The target is an archaeal NAD(P)H-dependent oxidoreductase.

Target sequence: MASILIIAASDGNNLKLAEIIKEKGEEMGNQMSILDLCAVDFPLFTNARAKATETLEGLSEVMAQMAAVDSWFVVAPEYNGSFPSILNNTIAWLSREGDDFRDLFNSRKVGLGTHSGSDGIYVIVAMRQLFSYLGCNVLGRTLRTSYSKPANPDTIVAMLGELEK

Starting minibinder: GITLPELSRAVEEVFAEFGQDEAFERFASYQGDPEEKEYLEALIKFLERELKKSTDPEFRAQLRVLIAQAKELLAQV

Predicted complex (target, then binder):
């Protein structure tokens, strides 16, 4: 039994994909939860706004949710060959907190997935670079889906099995 | 009738066959994460624009088939 947080960077098909992953993880006996970044909706990070913001509403709750689990499964669409801006924006706010902003990320096991309009290779590469840079242990296997390639439940089970270890 | 995954594969195959996969990839990278109805509406508009642009009779014939299939599927959603 493990605890796994699914982080959804879009409120469309990737939120639906998050629900599919959640259902599979629960069938396997894991504690599953979803963090919908679109529902969190942090303001756009700028130097001026960060300087003027002593306490960002909702930030400590997001940090606590991300810290309370063993691993993450991040799902995002491919926007213009990359991940959505809300993903980077959320991380920008998170990385300003605490004595060592890497505490949340270091050695964190992370699975990556996408529902994209095409093969989703660029968003997977972009997210792998991001989370690896932050110190995460990113799974080699990925879940790439699209309208032409529905989510393979065997891939989900295999990835969740790795996240449980 | 044709399913959305089957239609989506057919679009990808036709565009690859006629060397138009970059045009499809640009459409597919469109910002937003649309639900099926919205996606089909956008797909039809994209295919119709490609039809107007193309002078290749074989590609045009395939585009007309894809448009008809997409419209049929949209009517069922």
């Amino acid at each position: 039994m493990a605890s796994i947080l699914i982080i959804a960077a879009s409120d469309g098909n990737n939120l639906k994909l998050a629900e599919i992953i959640k259902e599979k993880g629960e069938e396997m006996g894991n504690q599953m939860s979803i963090l919908d970044l679109c529902a969190v909706d942090f303001p756009l990070f700028t130097n001026a706004r960060a300087k003027a913001t002593e306490t960002l509403e909702g930030l400590s709750e997001v940090m606590a949710q991300m810290a309370a689990v063993d691993s993450w499964f991040v799902v995002a669409p491919e926007y213009n060959g990359s991940f959505p801006s809300i993903l980077n924006n959320t991380i920008a706010w998170l990385s300003r907190e605490g004595d060592d902003f890497r505490d949340l990320f270091n050695s964190r096991k992370v699975g990556l997935g996408t529902h994209s309009g095409s093969d989703g290779i660029y968003v997977i590469v972009a997210m792998r670079q991001l989370f690896s840079y932050l110190g995460c242990n990113v799974l080699g296997r990925t879940l790439r889906t699209s309208y032409s390639k529905p989510a393979n439940p065997d891939t989900i089970v295999a990835m969740l099995g790795e996240l449980e270890k | 009738g044709i399913t959305l995954p089957e239609l989506s594969r057919a679009v990808e195959e036709v565009f690859a066959e006629f060397g138009q996969d970059e045009a499809f990839e640009r459409f597919a990278s469109y910002q937003g994460d649309p639900e099926e109805k919205e996606y089909l509406e956008a797909l039809i508009k994209f295919l119709e624009r490609e039809l107007k642009k193309s002078t290749d009779p074989e590609f045009r014939a395939q585009l007309r088939v894809l448009i008809a299939q997409a419209k049929e599927l949209l009517a069922q959603v």

All structures and outcomes here are computed predictions that have not been tested experimentally.

Trial 1 is L4Y+D33T. The binder's L4, in helix 1, rests against target Y147, while its loop residue D33 hydrogen-bonds to target S10, N13 and N14. The predicted outcome for target engagement is a loss. The model cannot place this variant with confidence, so there are no contacts to interpret, and neither swap can be blamed alone.

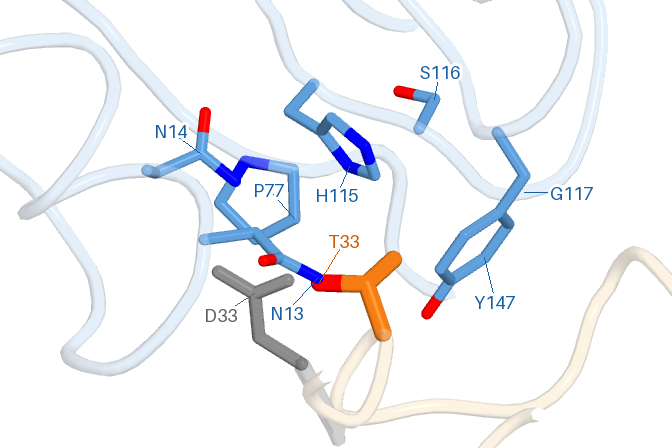
D33T near target N13, N14 and P77, with the old side chain gray, the new one orange and target residues blue. Dashes in these pictures mark polar contacts in a single prediction; the description keeps to bonds found in a majority of the models.

Trial 2 is E25R+S29D, both in helix 2. E25 only grazes target S118, and S29 grazes target N80. The pair yields a tighter predicted binder and becomes the parent. R25 forms salt bridges with target E78 and D119 and lies against Y122. D29 contacts target N80 and hydrogen-bonds to the G81 backbone, though it also sits against the like-charged E78. A positive charge beside an acidic patch is a plausible explanation, but this trial cannot separate the swaps.

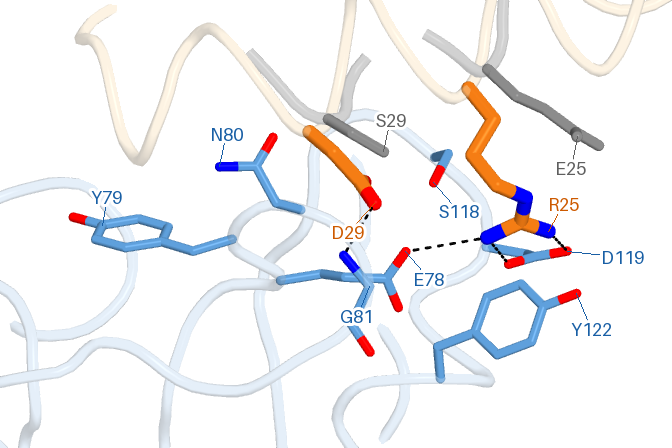
E25R and S29D with target E78, N80, G81, D119 and Y122.

Trial 3 is A28N, at a helix 2 alanine nestled against target G117 and S118. The variant is expected to lose affinity. N28 hydrogen-bonds to the G117 backbone but gives up S118, and binder D29 stops packing against target E78. The spot probably has little room for more than a methyl group.

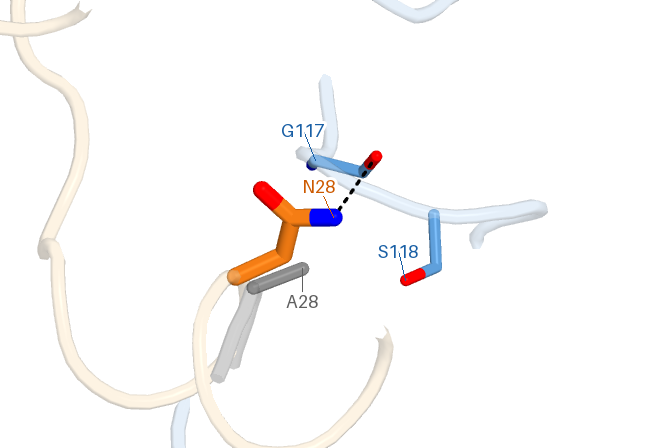
A28N beside target G117 and S118.

Trial 4 is D33A, replacing the aspartate that hydrogen-bonds to target S10, N13 and N14 and fits against G12 and P77. The mutant is predicted to bind less avidly than the parent. A33 merely brushes target N13 and Y147. A carboxylate is well suited to accepting hydrogen bonds from a loop's backbone amides and polar side chains, and alanine has no substitute for it.

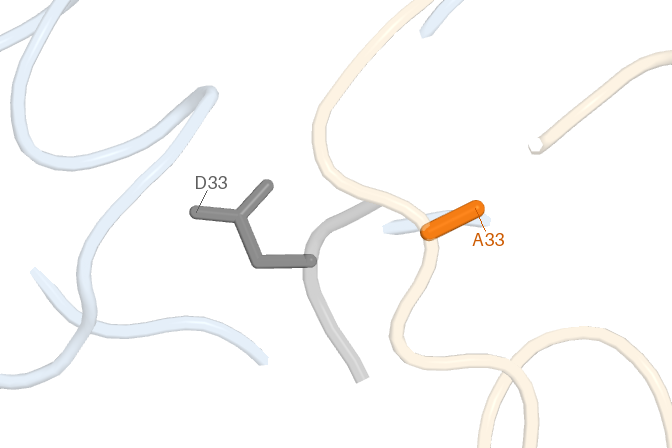
D33A, with the old binder laid onto the new pose and no target residue near enough to draw.

Trial 5 is R25D, at the arginine paired with target E78 and D119. The modelled result is weaker engagement. D25 hardly reaches target S118, and binder D29 loses its hold on target E78 and G81. A short, negative side chain presumably has nothing to offer this acidic patch.

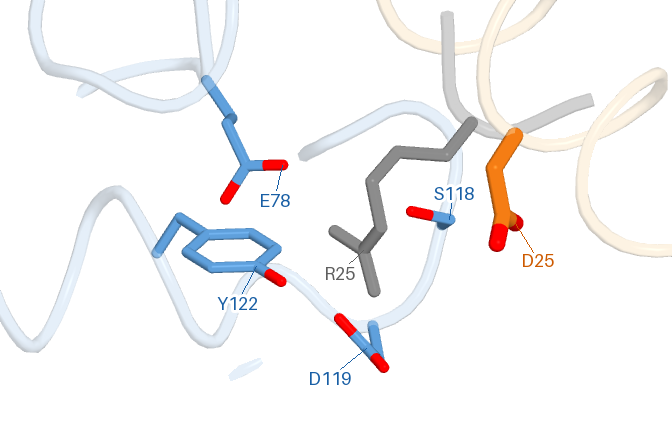
R25D with target E78, S118, D119 and Y122.

Trial 6 is S8A+D29S. S8, in helix 1, lies against target Y147 and S148, and D29 contacts target E78, N80 and G81. These swaps yield a predicted binder roughly equivalent to the parent, which stays. A8 keeps the same packing, while S29 touches its loop only lightly. Unless the two changes offset each other, D29 adds little here, which points to R25 as the main contributor in trial 2.

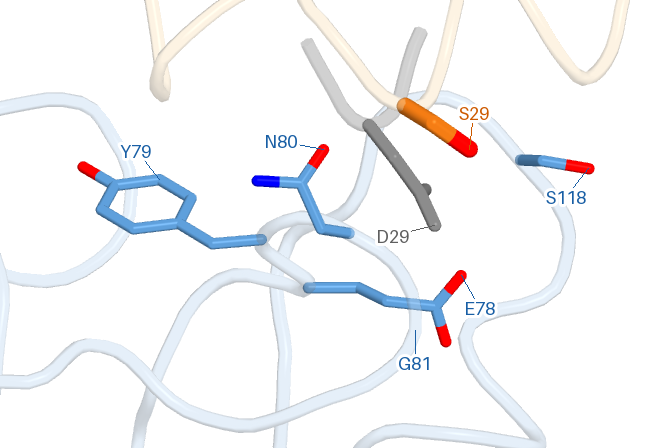
D29S beside target E78, Y79, N80 and G81.

Trial 7 is E12W, at a helix 1 glutamate that hydrogen-bonds to target S148. The variant is predicted to lose affinity. W12 leans on target S118 instead, and the hydrogen bond is gone. A bulky ring against a small polar residue seems a poor trade.

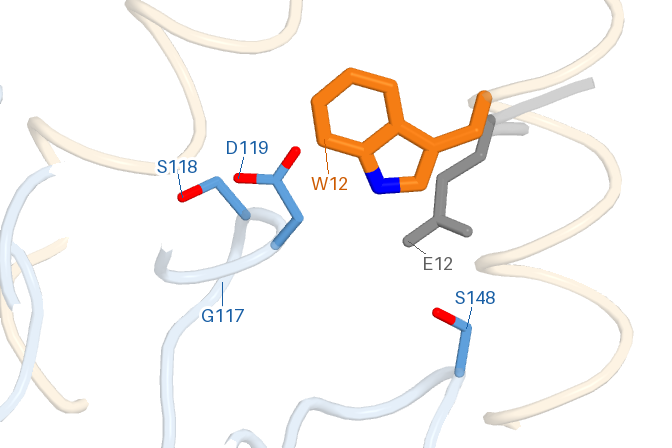
E12W with target S118 and S148.

Trial 8 is R25E, which puts the starting residue back in place of the arginine bridging target E78 and D119. The mutant should bind less avidly than the parent, by the model's estimate. E25 ends up near the like-charged D119, with no salt bridge and no contact with target Y122. Since D29 is still present, this isolates the value of the arginine.

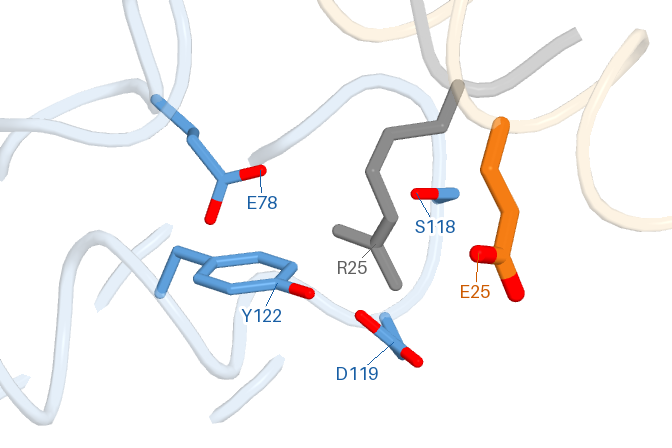
R25E with target E78, D119 and Y122.

Trial 9 is E12Y+R25K, changing both the partner of target S148 and the partner of target E78 and D119. The computed effect on engagement is a loss, and no reliable pose emerges. Lysine keeps the positive charge, but the accompanying tyrosine prevents any conclusion about whether it could stand in for arginine.

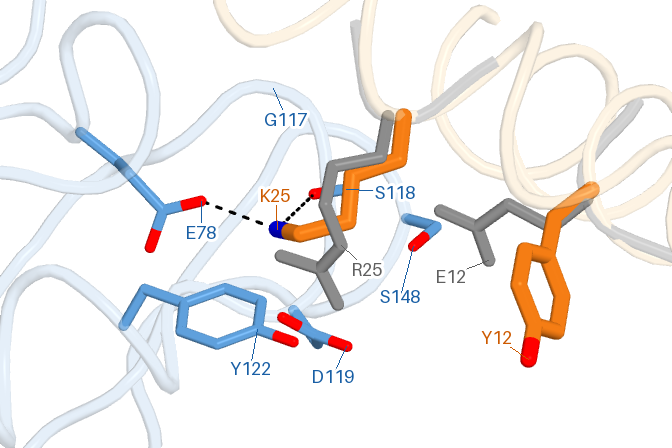
E12Y and R25K with target E78, D119, Y122 and S148.

Trial 10 is R9N. R9, in helix 1, hydrogen-bonds to the backbone of target S148. The swap yields about the same predicted binding, and the parent is kept. N9 makes only glancing contact with S148, so that hydrogen bond appears dispensable.

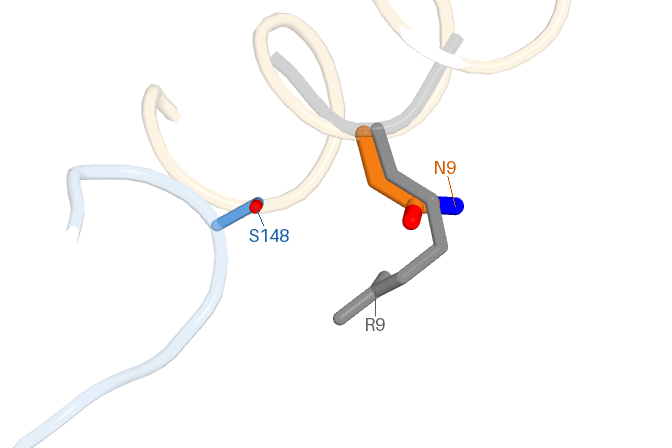
R9N beside target S148.

Trial 11 is P34L, at a loop proline whose backbone hydrogen-bonds to target N13 and Y147. The variant is predicted to gain a great deal of affinity, and it becomes the parent. L34 keeps those bonds and adds no side-chain contact. Elsewhere, binder D29 and Y30 form hydrogen bonds to the backbones of target N80 and E78, respectively, while binder D33 gives up some contact with target S10 and N13. Removing the proline ring may let the loop settle differently, but the contacts do not explain a gain this large.

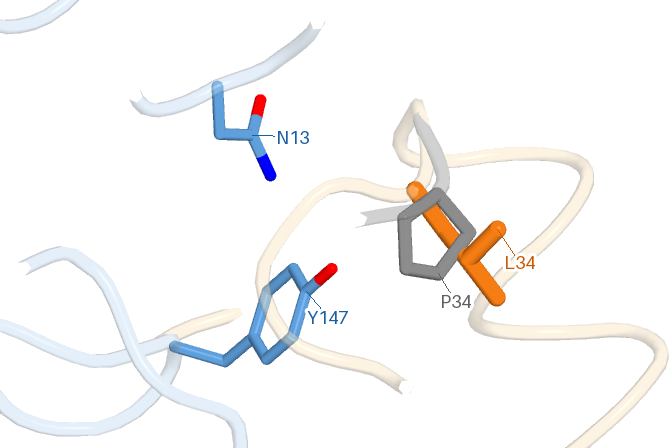
P34L with target N13 and Y147.

Trial 12 is Q31T, in the same loop, where the Q31 backbone hydrogen-bonds to target Y147. The mutant is expected to bind more avidly and takes over as the parent. T31 loses that bond and only skims target G117. However, binder S8 gains a hydrogen bond to the target S148 backbone, binder E35 meets target G12, and binder D29 now pairs with target N80 backbone to backbone. Binder Y30 lets go of target E78 and Y79. The benefit looks indirect, perhaps because a beta-branched residue favors a different loop shape.

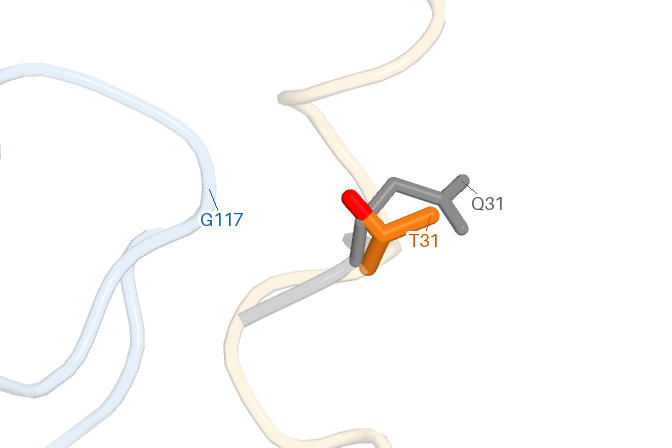
Q31T beside target G117.

Trial 13 is P5A+D29Q. P5, in helix 1, sits against target P150, and D29 packs and hydrogen-bonds with target N80. The predicted outcome is poorer engagement. A5 still touches P150, but Q29 retains only faint contact with target E78, Y79 and N80. Binder S8, A28 and E35 also lose contacts. The local damage is at position 29, although either swap could contribute.

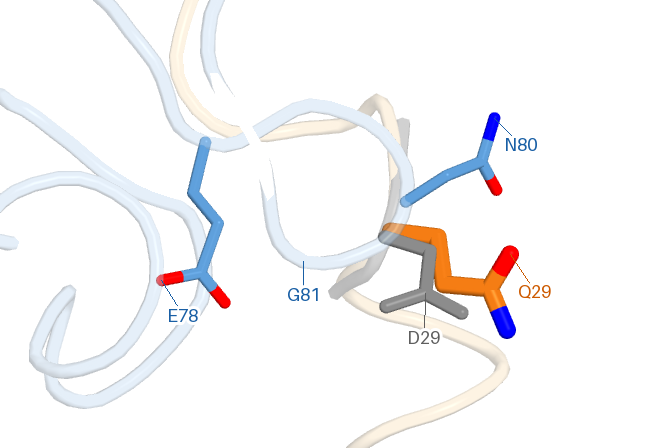
D29Q with target E78, N80 and G81.

Trial 14 is A28G, removing the methyl group that rests on target G117 and S118. This yields a looser binder in the model. G28 scarcely touches either residue, and glycine may also destabilize the helix. With asparagine faring worse too, alanine looks like the best fit of the residues tried.

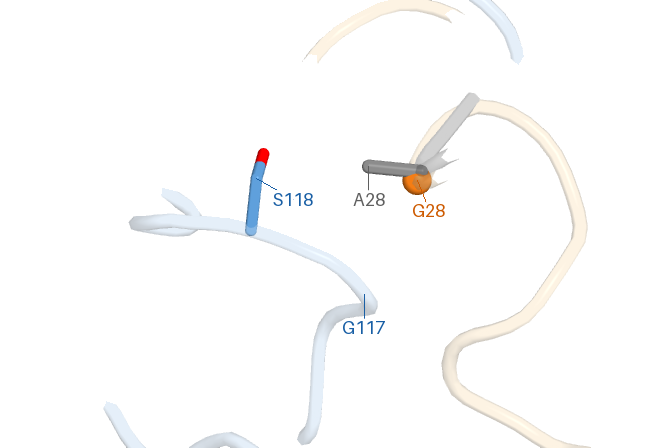
A28G beside target G117 and S118.

Trial 15 is D29Q alone, at the aspartate lying against target N80 and near E78. The variant is expected to lose affinity. Q29 again drops the N80 hydrogen bond, binder A28 leaves target S118, and binder E35 leaves target G12. This swap is therefore enough to hurt without P5A, even though it removes a like-charge pairing. Serine seemed tolerated in an earlier parent, so length may matter more here than charge.

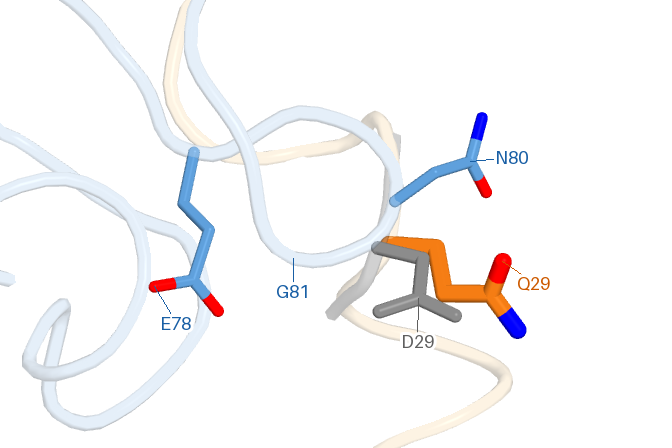
D29Q near target E78, N80 and G81.

Trial 16 is S8M. S8 contacts target Y147 and S148 and hydrogen-bonds to the S148 backbone. The mutant is predicted to bind about as well as the parent, which stays. M8 keeps the packing without the hydrogen bond, and binder R9 settles against S148. Together with the earlier alanine, this suggests a forgiving position.

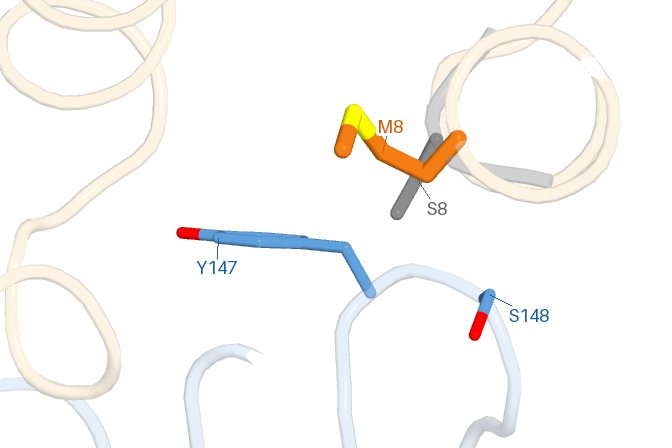
S8M with target Y147 and S148.

Trial 17 is R25F, at the arginine that pairs with target E78 and D119 and lies on Y122. The modelled outcome is a loss of engagement. F25 does not take up the Y122 contact and only grazes target S118. Binder A28 and D29 also slip from target S118 and N80, respectively. An uncharged ring apparently cannot replace the salt bridges.

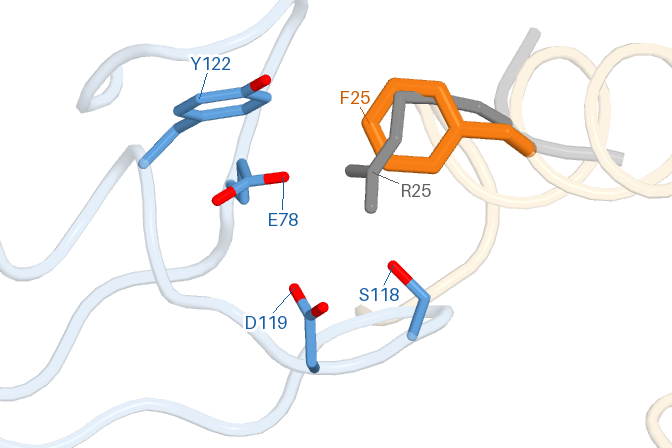
R25F with target E78, S118, D119 and Y122.

The best design is the parent from trial 12, carrying E25R+S29D+Q31T+P34L. Its interface is modelled with confidence, and it is predicted to bind far better than the starting design.

Final sequence: GITLPELSRAVEEVFAEFGQDEAFRRFADYTGDLEEKEYLEALIKFLERELKKSTDPEFRAQLRVLIAQAKELLAQV

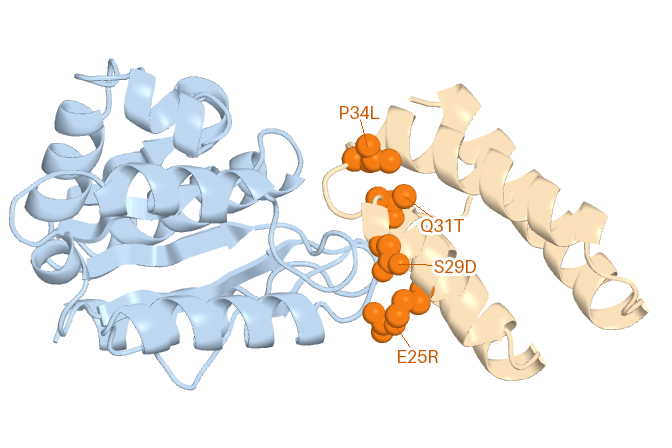
The final complex, with the target pale blue, the binder pale orange and side chains that differ from the start as orange spheres.

The predictions favor a binder with two polar anchors. One is arginine at 25, reaching target E78, D119 and Y122, where acidic residues and phenylalanine do worse. The other is aspartate at 33, hydrogen-bonded into the target's S10 to N14 stretch, where alanine falls short. Between them, the predictions prefer alanine at 28 against target G117 and S118, and a short side chain such as aspartate at 29 beside target N80. Glycine or asparagine at 28 and glutamine at 29 are best avoided.

In the binder's loop, leucine over proline at 34 gives the largest predicted gain, and threonine at 31 adds to it, both probably through backbone shape. In the final model, that loop also brings E35 into a salt bridge with target K16, though no swap tests it. Helix 1 covers target Y147, S148 and P150. Its positions 8 and 9 tolerate the changes tried, while position 12 is better left as a hydrogen-bonding glutamate than made a bulky aromatic.